Interviewer: The target is a WXG100 family type VII secretion target from Pseudobutyrivibrio, possibly one domain of it: MAKAGMETDIVSDKLRDLVTKAGNLDDISTGVNNLAAPLSEAWGGADAAAAVDYINALSTKMASMSEEIMKIHGWAETTMNNYIDEANKGANAYE

The starting binder is a nanobody, numbered sequentially along its chain: EVQLVESGGGVVQPGGSLRLSCVASRITISGRFMAWYRQTPGNQRDWLATIYSPDLKVYADSVKGRFTVSRDNAKNTVYLQMNSLRPEDTALYYCRDLTGDYWGQGTLVTVSS

Here is the predicted structure of the unmutated complex.
Amino acid sequence: MAKAGMETDIVSDKLRDLVTKAGNLDDISTGVNNLAAPLSEAWGGADAAAAVDYINALSTKMASMSEEIMKIHGWAETTMNNYIDEANKGANAYE
Amino acid sequence: EVQLVESGGGVVQPGGSLRLSCVASRITISGRFMAWYRQTPGNQRDWLATIYSPDLKVYADSVKGRFTVSRDNAKNTVYLQMNSLRPEDTALYYCRDLTGDYWGQGTLVTVSS
Repeated sequence: MAKAGMETDIVSDKLRDLVTKAGNLDDISTGVNNLAAPLSEAWGGADAAAAVDYINALSTKMASMSEEIMKIHGWAETTMNNYIDEANKGANAYE
Repeated sequence: EVQLVESGGGVVQPGGSLRLSCVASRITISGRFMAWYRQTPGNQRDWLATIYSPDLKVYADSVKGRFTVSRDNAKNTVYLQMNSLRPEDTALYYCRDLTGDYWGQGTLVTVSS
């Protein structure tokens, strides 16, 4: 199967795991962001505004990490498919 | 069973634009990673773009700046806007639900003079 030295079935399974992890992280980001409104209402004043700003910044960082995970996923899938394509060319060249 | 149906493919001149659509049934695309791929004969499907939300979109280097992925959850539809098309963009274009690992049947795009 992996003539280019890659276990493509295992890589494909781990890429599916990355999609799940990116989704979980983005859901957590949304949950964190959802805390901002109740905190603002309960606290009031400048202390509440600072807490909300921190929550929004944290939520934004989590969302950007999900984006990075999906960039890695796309790169890894492209790399795996390039390996498969090149392996097929090499196999067809030997007759 | 889950179905993804692509449409909007056709023949276009170099430099032209096309908008592909992918309508899902038996799933709700909300909360799912949706992606576009393309395939030329004899090769694996090439990843192009992935979208989760308006703020979470990623693109392959080969199409960044020319292609834009978007979604309309109310219509259960994902779109691929393709601008500045080149002959090298000629391929069968597939929609994929990455979360559930479902594929569409593809829509053909031909870029030629």

How does it sit?

Designer: Across the target's helices. Every structure and outcome here is predicted, and no binding has been measured. Binder F33, in CDR1, rests on target V19, A22, G23 and M70. In CDR2, Y52 meets target D26 and D27, while L56 and V58 cover target S66, E67, M70 and K71. In CDR3, R96 pairs with target E77, and L98 touches target V19 and H73. The framework lies along the target from G74 to D85.

Interviewer: Each round modifies the incumbent, the best design so far. Should I prioritize L56K?

Designer: No, predicted binding falls. Leucine lies against target S66, E67 and M70, whereas the lysine variant has no reliable placement. A charge may suit that partly greasy patch poorly, despite E67 nearby.

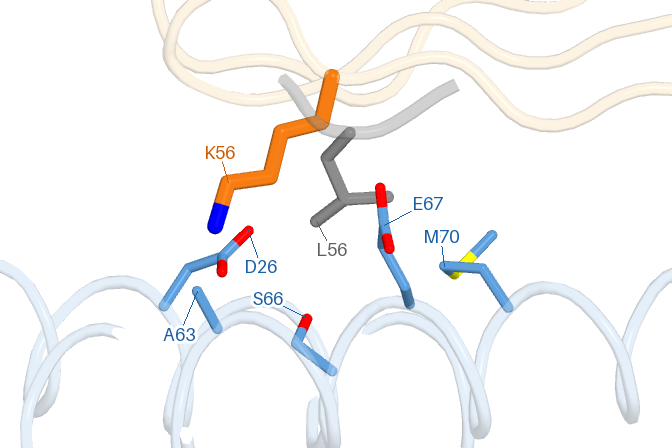
L56K near target S66, E67 and M70, with the old side chain gray, the new one orange and target residues blue. Here and below, any dashes link polar atoms that lie close in one sampled model; the discussion ignores those that don't recur across predictions.

Interviewer: How do S53R and D55R together compare with the incumbent?

Designer: They are predicted to outperform it, and both carry forward. In CDR2, S53 has no lasting contact, but R53 forms a salt bridge with target D26. D55 grazes target E67, while R55 finds no stable partner. More positive charge plausibly suits this acidic surface, though neither change can claim the gain alone.

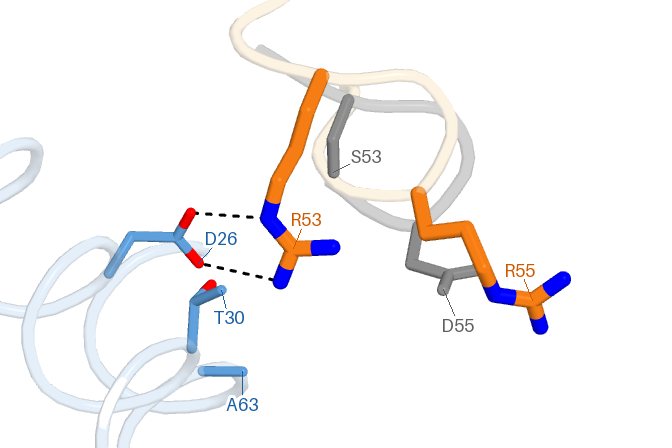
S53R and D55R with target D26, T30 and A63.

Interviewer: Is F33Y worth synthesizing?

Designer: No, it is predicted to bind worse. Tyrosine keeps phenylalanine's contacts and hydrogen-bonds to the backbone of target G23. Contacts shift elsewhere, with binder Y37 no longer packing against target E77, so accommodating the hydroxyl may disturb the fit.

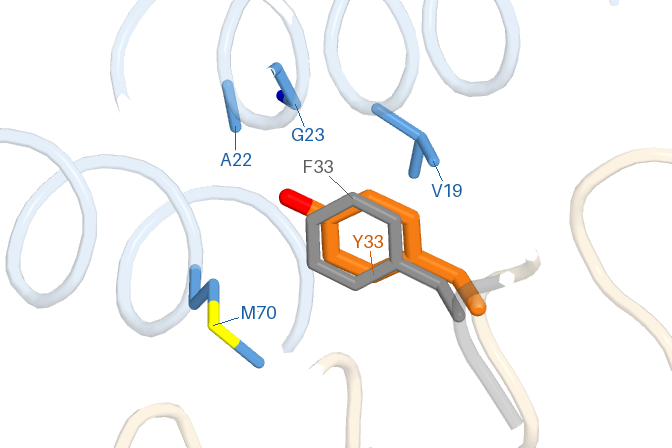
F33Y with target V19, A22, G23 and M70.

Interviewer: Does R53M deserve priority?

Designer: No, binding is expected to drop. Methionine only brushes target D26, where arginine makes a salt bridge. This lone change suggests that the charge pair matters.

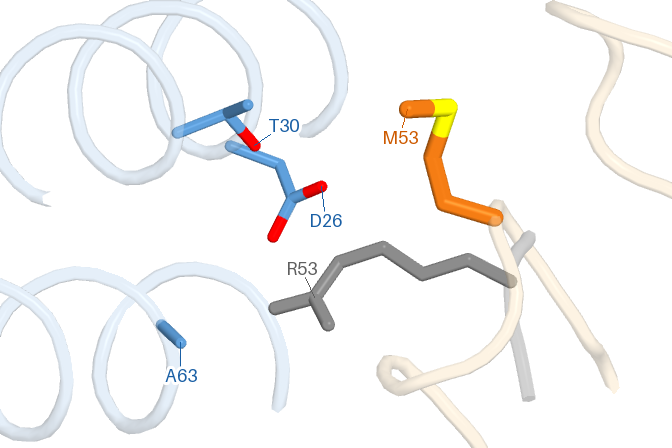
R53M with target D26, T30 and A63.

Interviewer: How does V58P measure up?

Designer: It is expected to underperform the incumbent. Proline touches target E67, M70 and K71 just as valine does, so the contacts don't explain the loss. Its restricted backbone may be responsible.

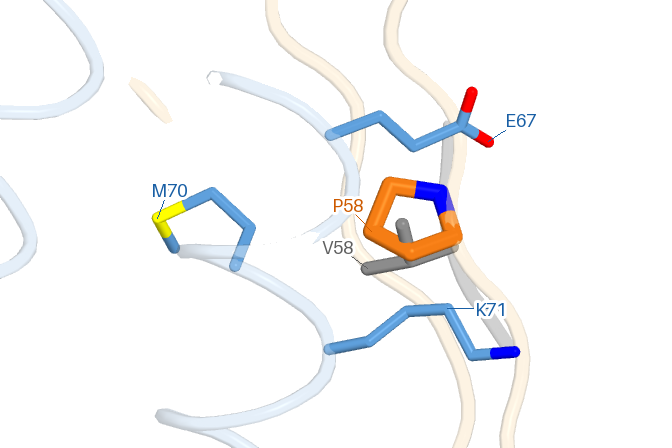
V58P with target E67, M70 and K71.

Interviewer: Would K57R with L98H be worth making?

Designer: No, the pair is predicted to bind worse. Either residue at CDR2 position 57 just skims target E67. H98 keeps leucine's contact with target H73 and adds V19. Nothing there clearly accounts for the decline.

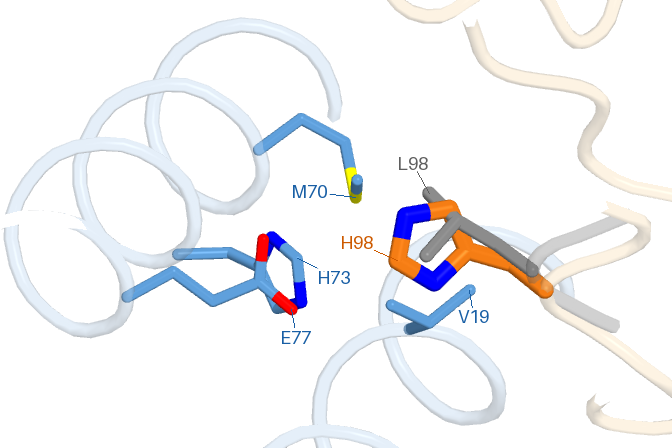
L98H with target V19, M70, H73 and E77.

Interviewer: Should I prioritize F33D with R53Q?

Designer: No, predicted binding falls sharply, and the variant cannot be placed with confidence. It trades the ring lying on target V19 and M70 for an acid, and removes the charge that pairs with target D26. Either could hurt.

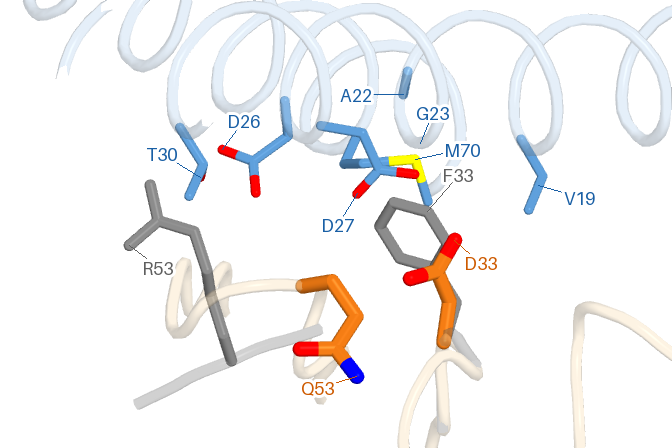
F33D and R53Q, laid onto the earlier design's pose, near target V19, D26 and M70.

Interviewer: How does L56F compare?

Designer: It is predicted to beat the incumbent, and it is kept. In that design, leucine packs only against target D26, while phenylalanine spans D26, S66, E67 and M70. The broad ring seems to fill the space between them better. Binder W47 also gains a backbone hydrogen bond with target T78, although Y52 loses its bond to target D27.

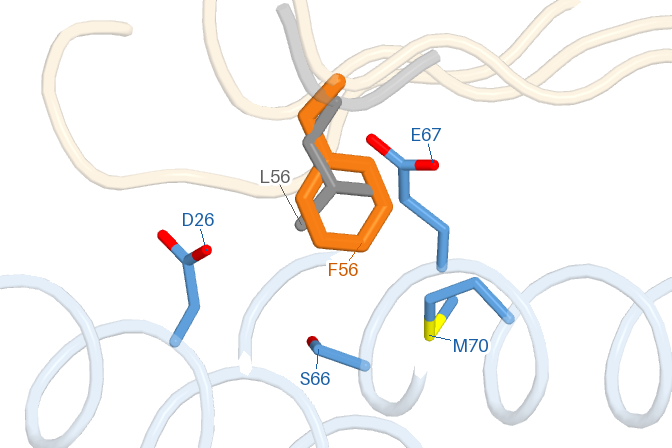
L56F with target D26, S66, E67 and M70.

Interviewer: Is R53N with F56S worth synthesizing?

Designer: No, it is expected to bind much worse. Asparagine offers target D26 a hydrogen bond in place of a salt bridge, and little serine scarcely reaches the surface the ring covers. Both plausibly contribute.

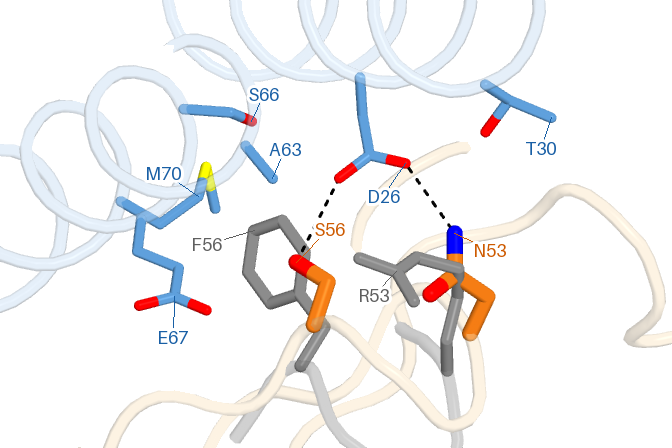
R53N and F56S with target D26, S66, E67 and M70.

Interviewer: Would you prioritize F33Y with F56M?

Designer: No, the expected drop is large. Y33 keeps its packing and bonds to the backbone of target A22 and G23. M56 retains target S66, E67 and M70 but misses D26, and binder W47 loses its bond with target T78. The new hydrogen bonds apparently don't compensate.

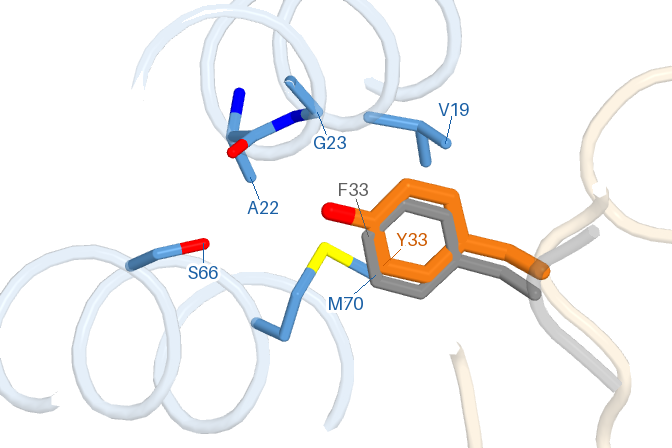
F33Y with target V19, A22, G23 and M70.

Interviewer: How do Y52G and F56K fare together?

Designer: They are predicted to fall far short of the incumbent. Glycine gives up tyrosine's packing on target G23 and D26, and lysine abandons the phenylalanine's patch, merely grazing target A63. Losing both rings likely leaves CDR2 with little support.

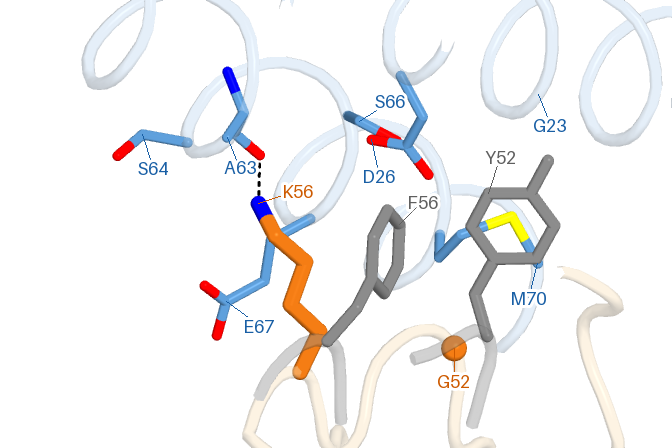
Y52G and F56K with target G23, D26, A63 and M70.

Interviewer: Is Y52N with L98S worth making?

Designer: No, predicted binding is much weaker. N52 hydrogen-bonds to target D26 but lacks tyrosine's packing, while S98 loses target H73 and only brushes V19. Binder R53 and F56 also stop packing against D26. Smaller side chains seem to loosen the interface, though their shares can't be separated.

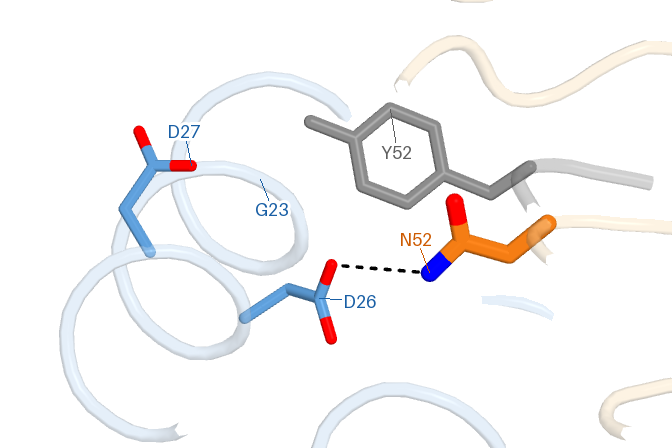
Y52N with target G23, D26 and D27.

Interviewer: Should I prioritize F56Y?

Designer: There is no particular reason to, since predicted binding is about the same. Tyrosine covers the same patch and adds hydrogen bonds to target S66 and the backbone of S66 and E67. Those may only repay the cost of taking its hydroxyl out of water. F56 stays.

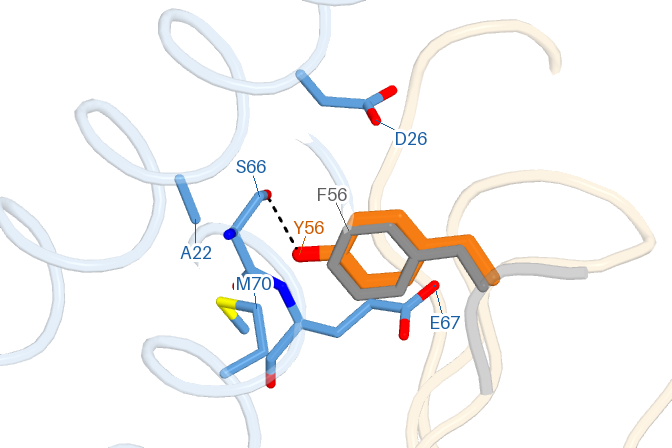
F56Y with target D26, S66, E67 and M70.

Interviewer: How does F33Y alone compare with the present incumbent?

Designer: It is expected to underperform by a wide margin. The ring keeps its partners, and the hydroxyl bonds to the backbone of target A22. But binder Y52 loses target G23, and binder F56 loses target D26. The extra bulk may displace these neighbours.

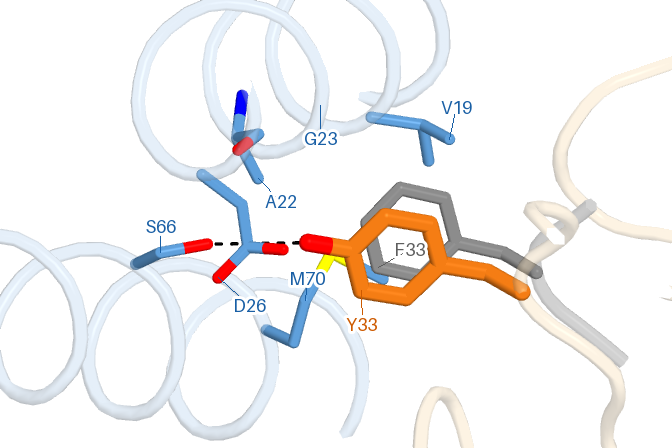
F33Y with target A22, G23, D26 and M70.

Interviewer: Is Y52R worth synthesizing?

Designer: Yes, it is predicted to bind more tightly and becomes the incumbent. Arginine preserves tyrosine's packing on target G23 and D26, hydrogen-bonds to the G23 backbone, and forms salt bridges with both D26 and D27. Its long stem and charged tip appear well matched to these adjacent acids.

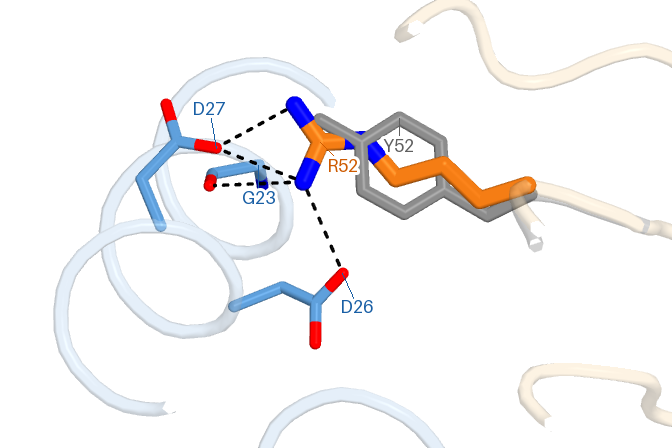
Y52R with target G23, D26 and D27.

Interviewer: Does R52D with F56L deserve priority?

Designer: No, modelled binding falls steeply. Aspartate replaces those salt bridges with a negative charge beside target D26, and leucine holds only target E67. The framework also loses its contacts with target T78. Repulsion and reduced packing probably both count.

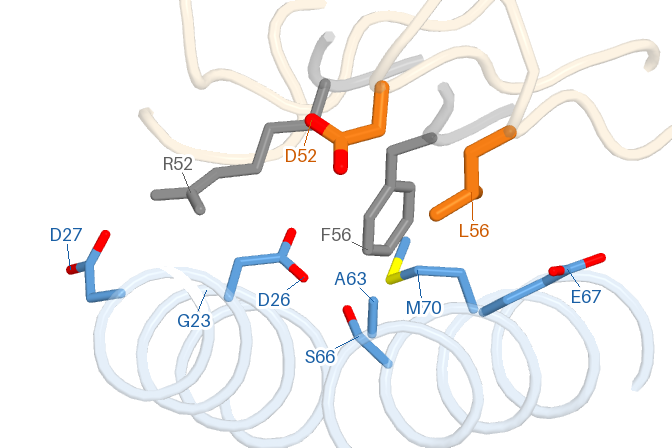
R52D and F56L with target D26, D27, E67 and M70.

Interviewer: How do F33L and R53F compare?

Designer: They are predicted to do far worse than the incumbent. L33 keeps target V19 and M70 but no longer covers A22 and G23. F53 lies against target D26 without being able to pair with its charge. Contacts with target H73 and T78 go too, and the pair leaves the blame shared or uncertain.

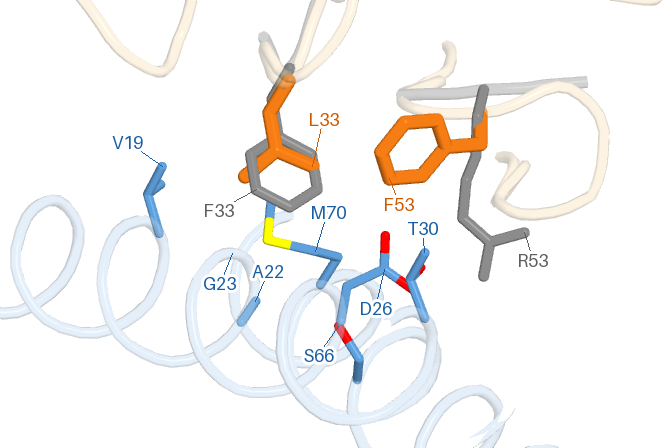
F33L and R53F with target V19, A22, G23, D26 and M70.

Interviewer: Would Y59L be worth making?

Designer: Probably not, as predicted binding looks unchanged. Both side chains barely reach target K71, suggesting that this CDR2 position contributes little. Y59 stays.

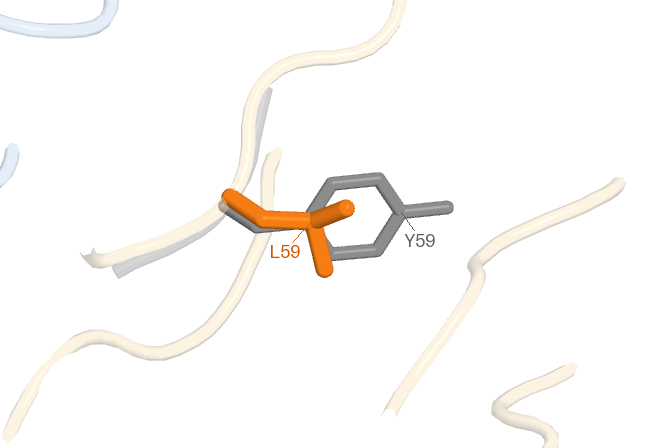
Y59L, with no target residue close enough to be drawn.

Interviewer: Which design comes out best overall?

Designer: The one carrying Y52R, S53R, D55R and L56F, with a confidently modelled interface and predicted binding far better than at the start: EVQLVESGGGVVQPGGSLRLSCVASRITISGRFMAWYRQTPGNQRDWLATIRRPRFKVYADSVKGRFTVSRDNAKNTVYLQMNSLRPEDTALYYCRDLTGDYWGQGTLVTVSS

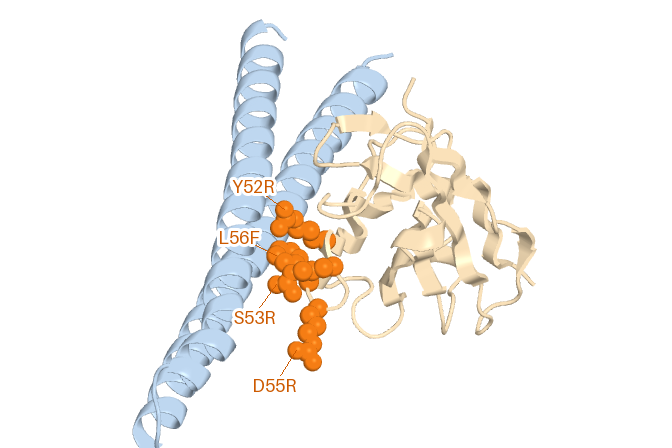
The final complex, with the target pale blue, the binder pale orange and side chains that differ from the start as orange spheres.

Interviewer: What does this target want from a binder?

Designer: The predictions favor positive charge facing its acids and aromatic rings on the surface around its M70. That means arginine at binder 52 and 53 for target D26 and D27, phenylalanine or tyrosine at 56, and phenylalanine at 33 over target V19, A22 and G23. R55 comes along, with no demonstrated role of its own.

Binder V58 and L98 supply further packing. Binder R96 and D101 pair with target E77 and R16, and the framework runs along target G74 to D85, though those contacts aren't tested directly.

The predictions disfavor tyrosine at 33, methionine at 53, lysine at 56 and proline at 58. Combined changes also warn against acids at 33 or 52 and against shrinking the contact residues. An added hydrogen bond is not enough by itself: the favored changes add charge pairs or broaden packing.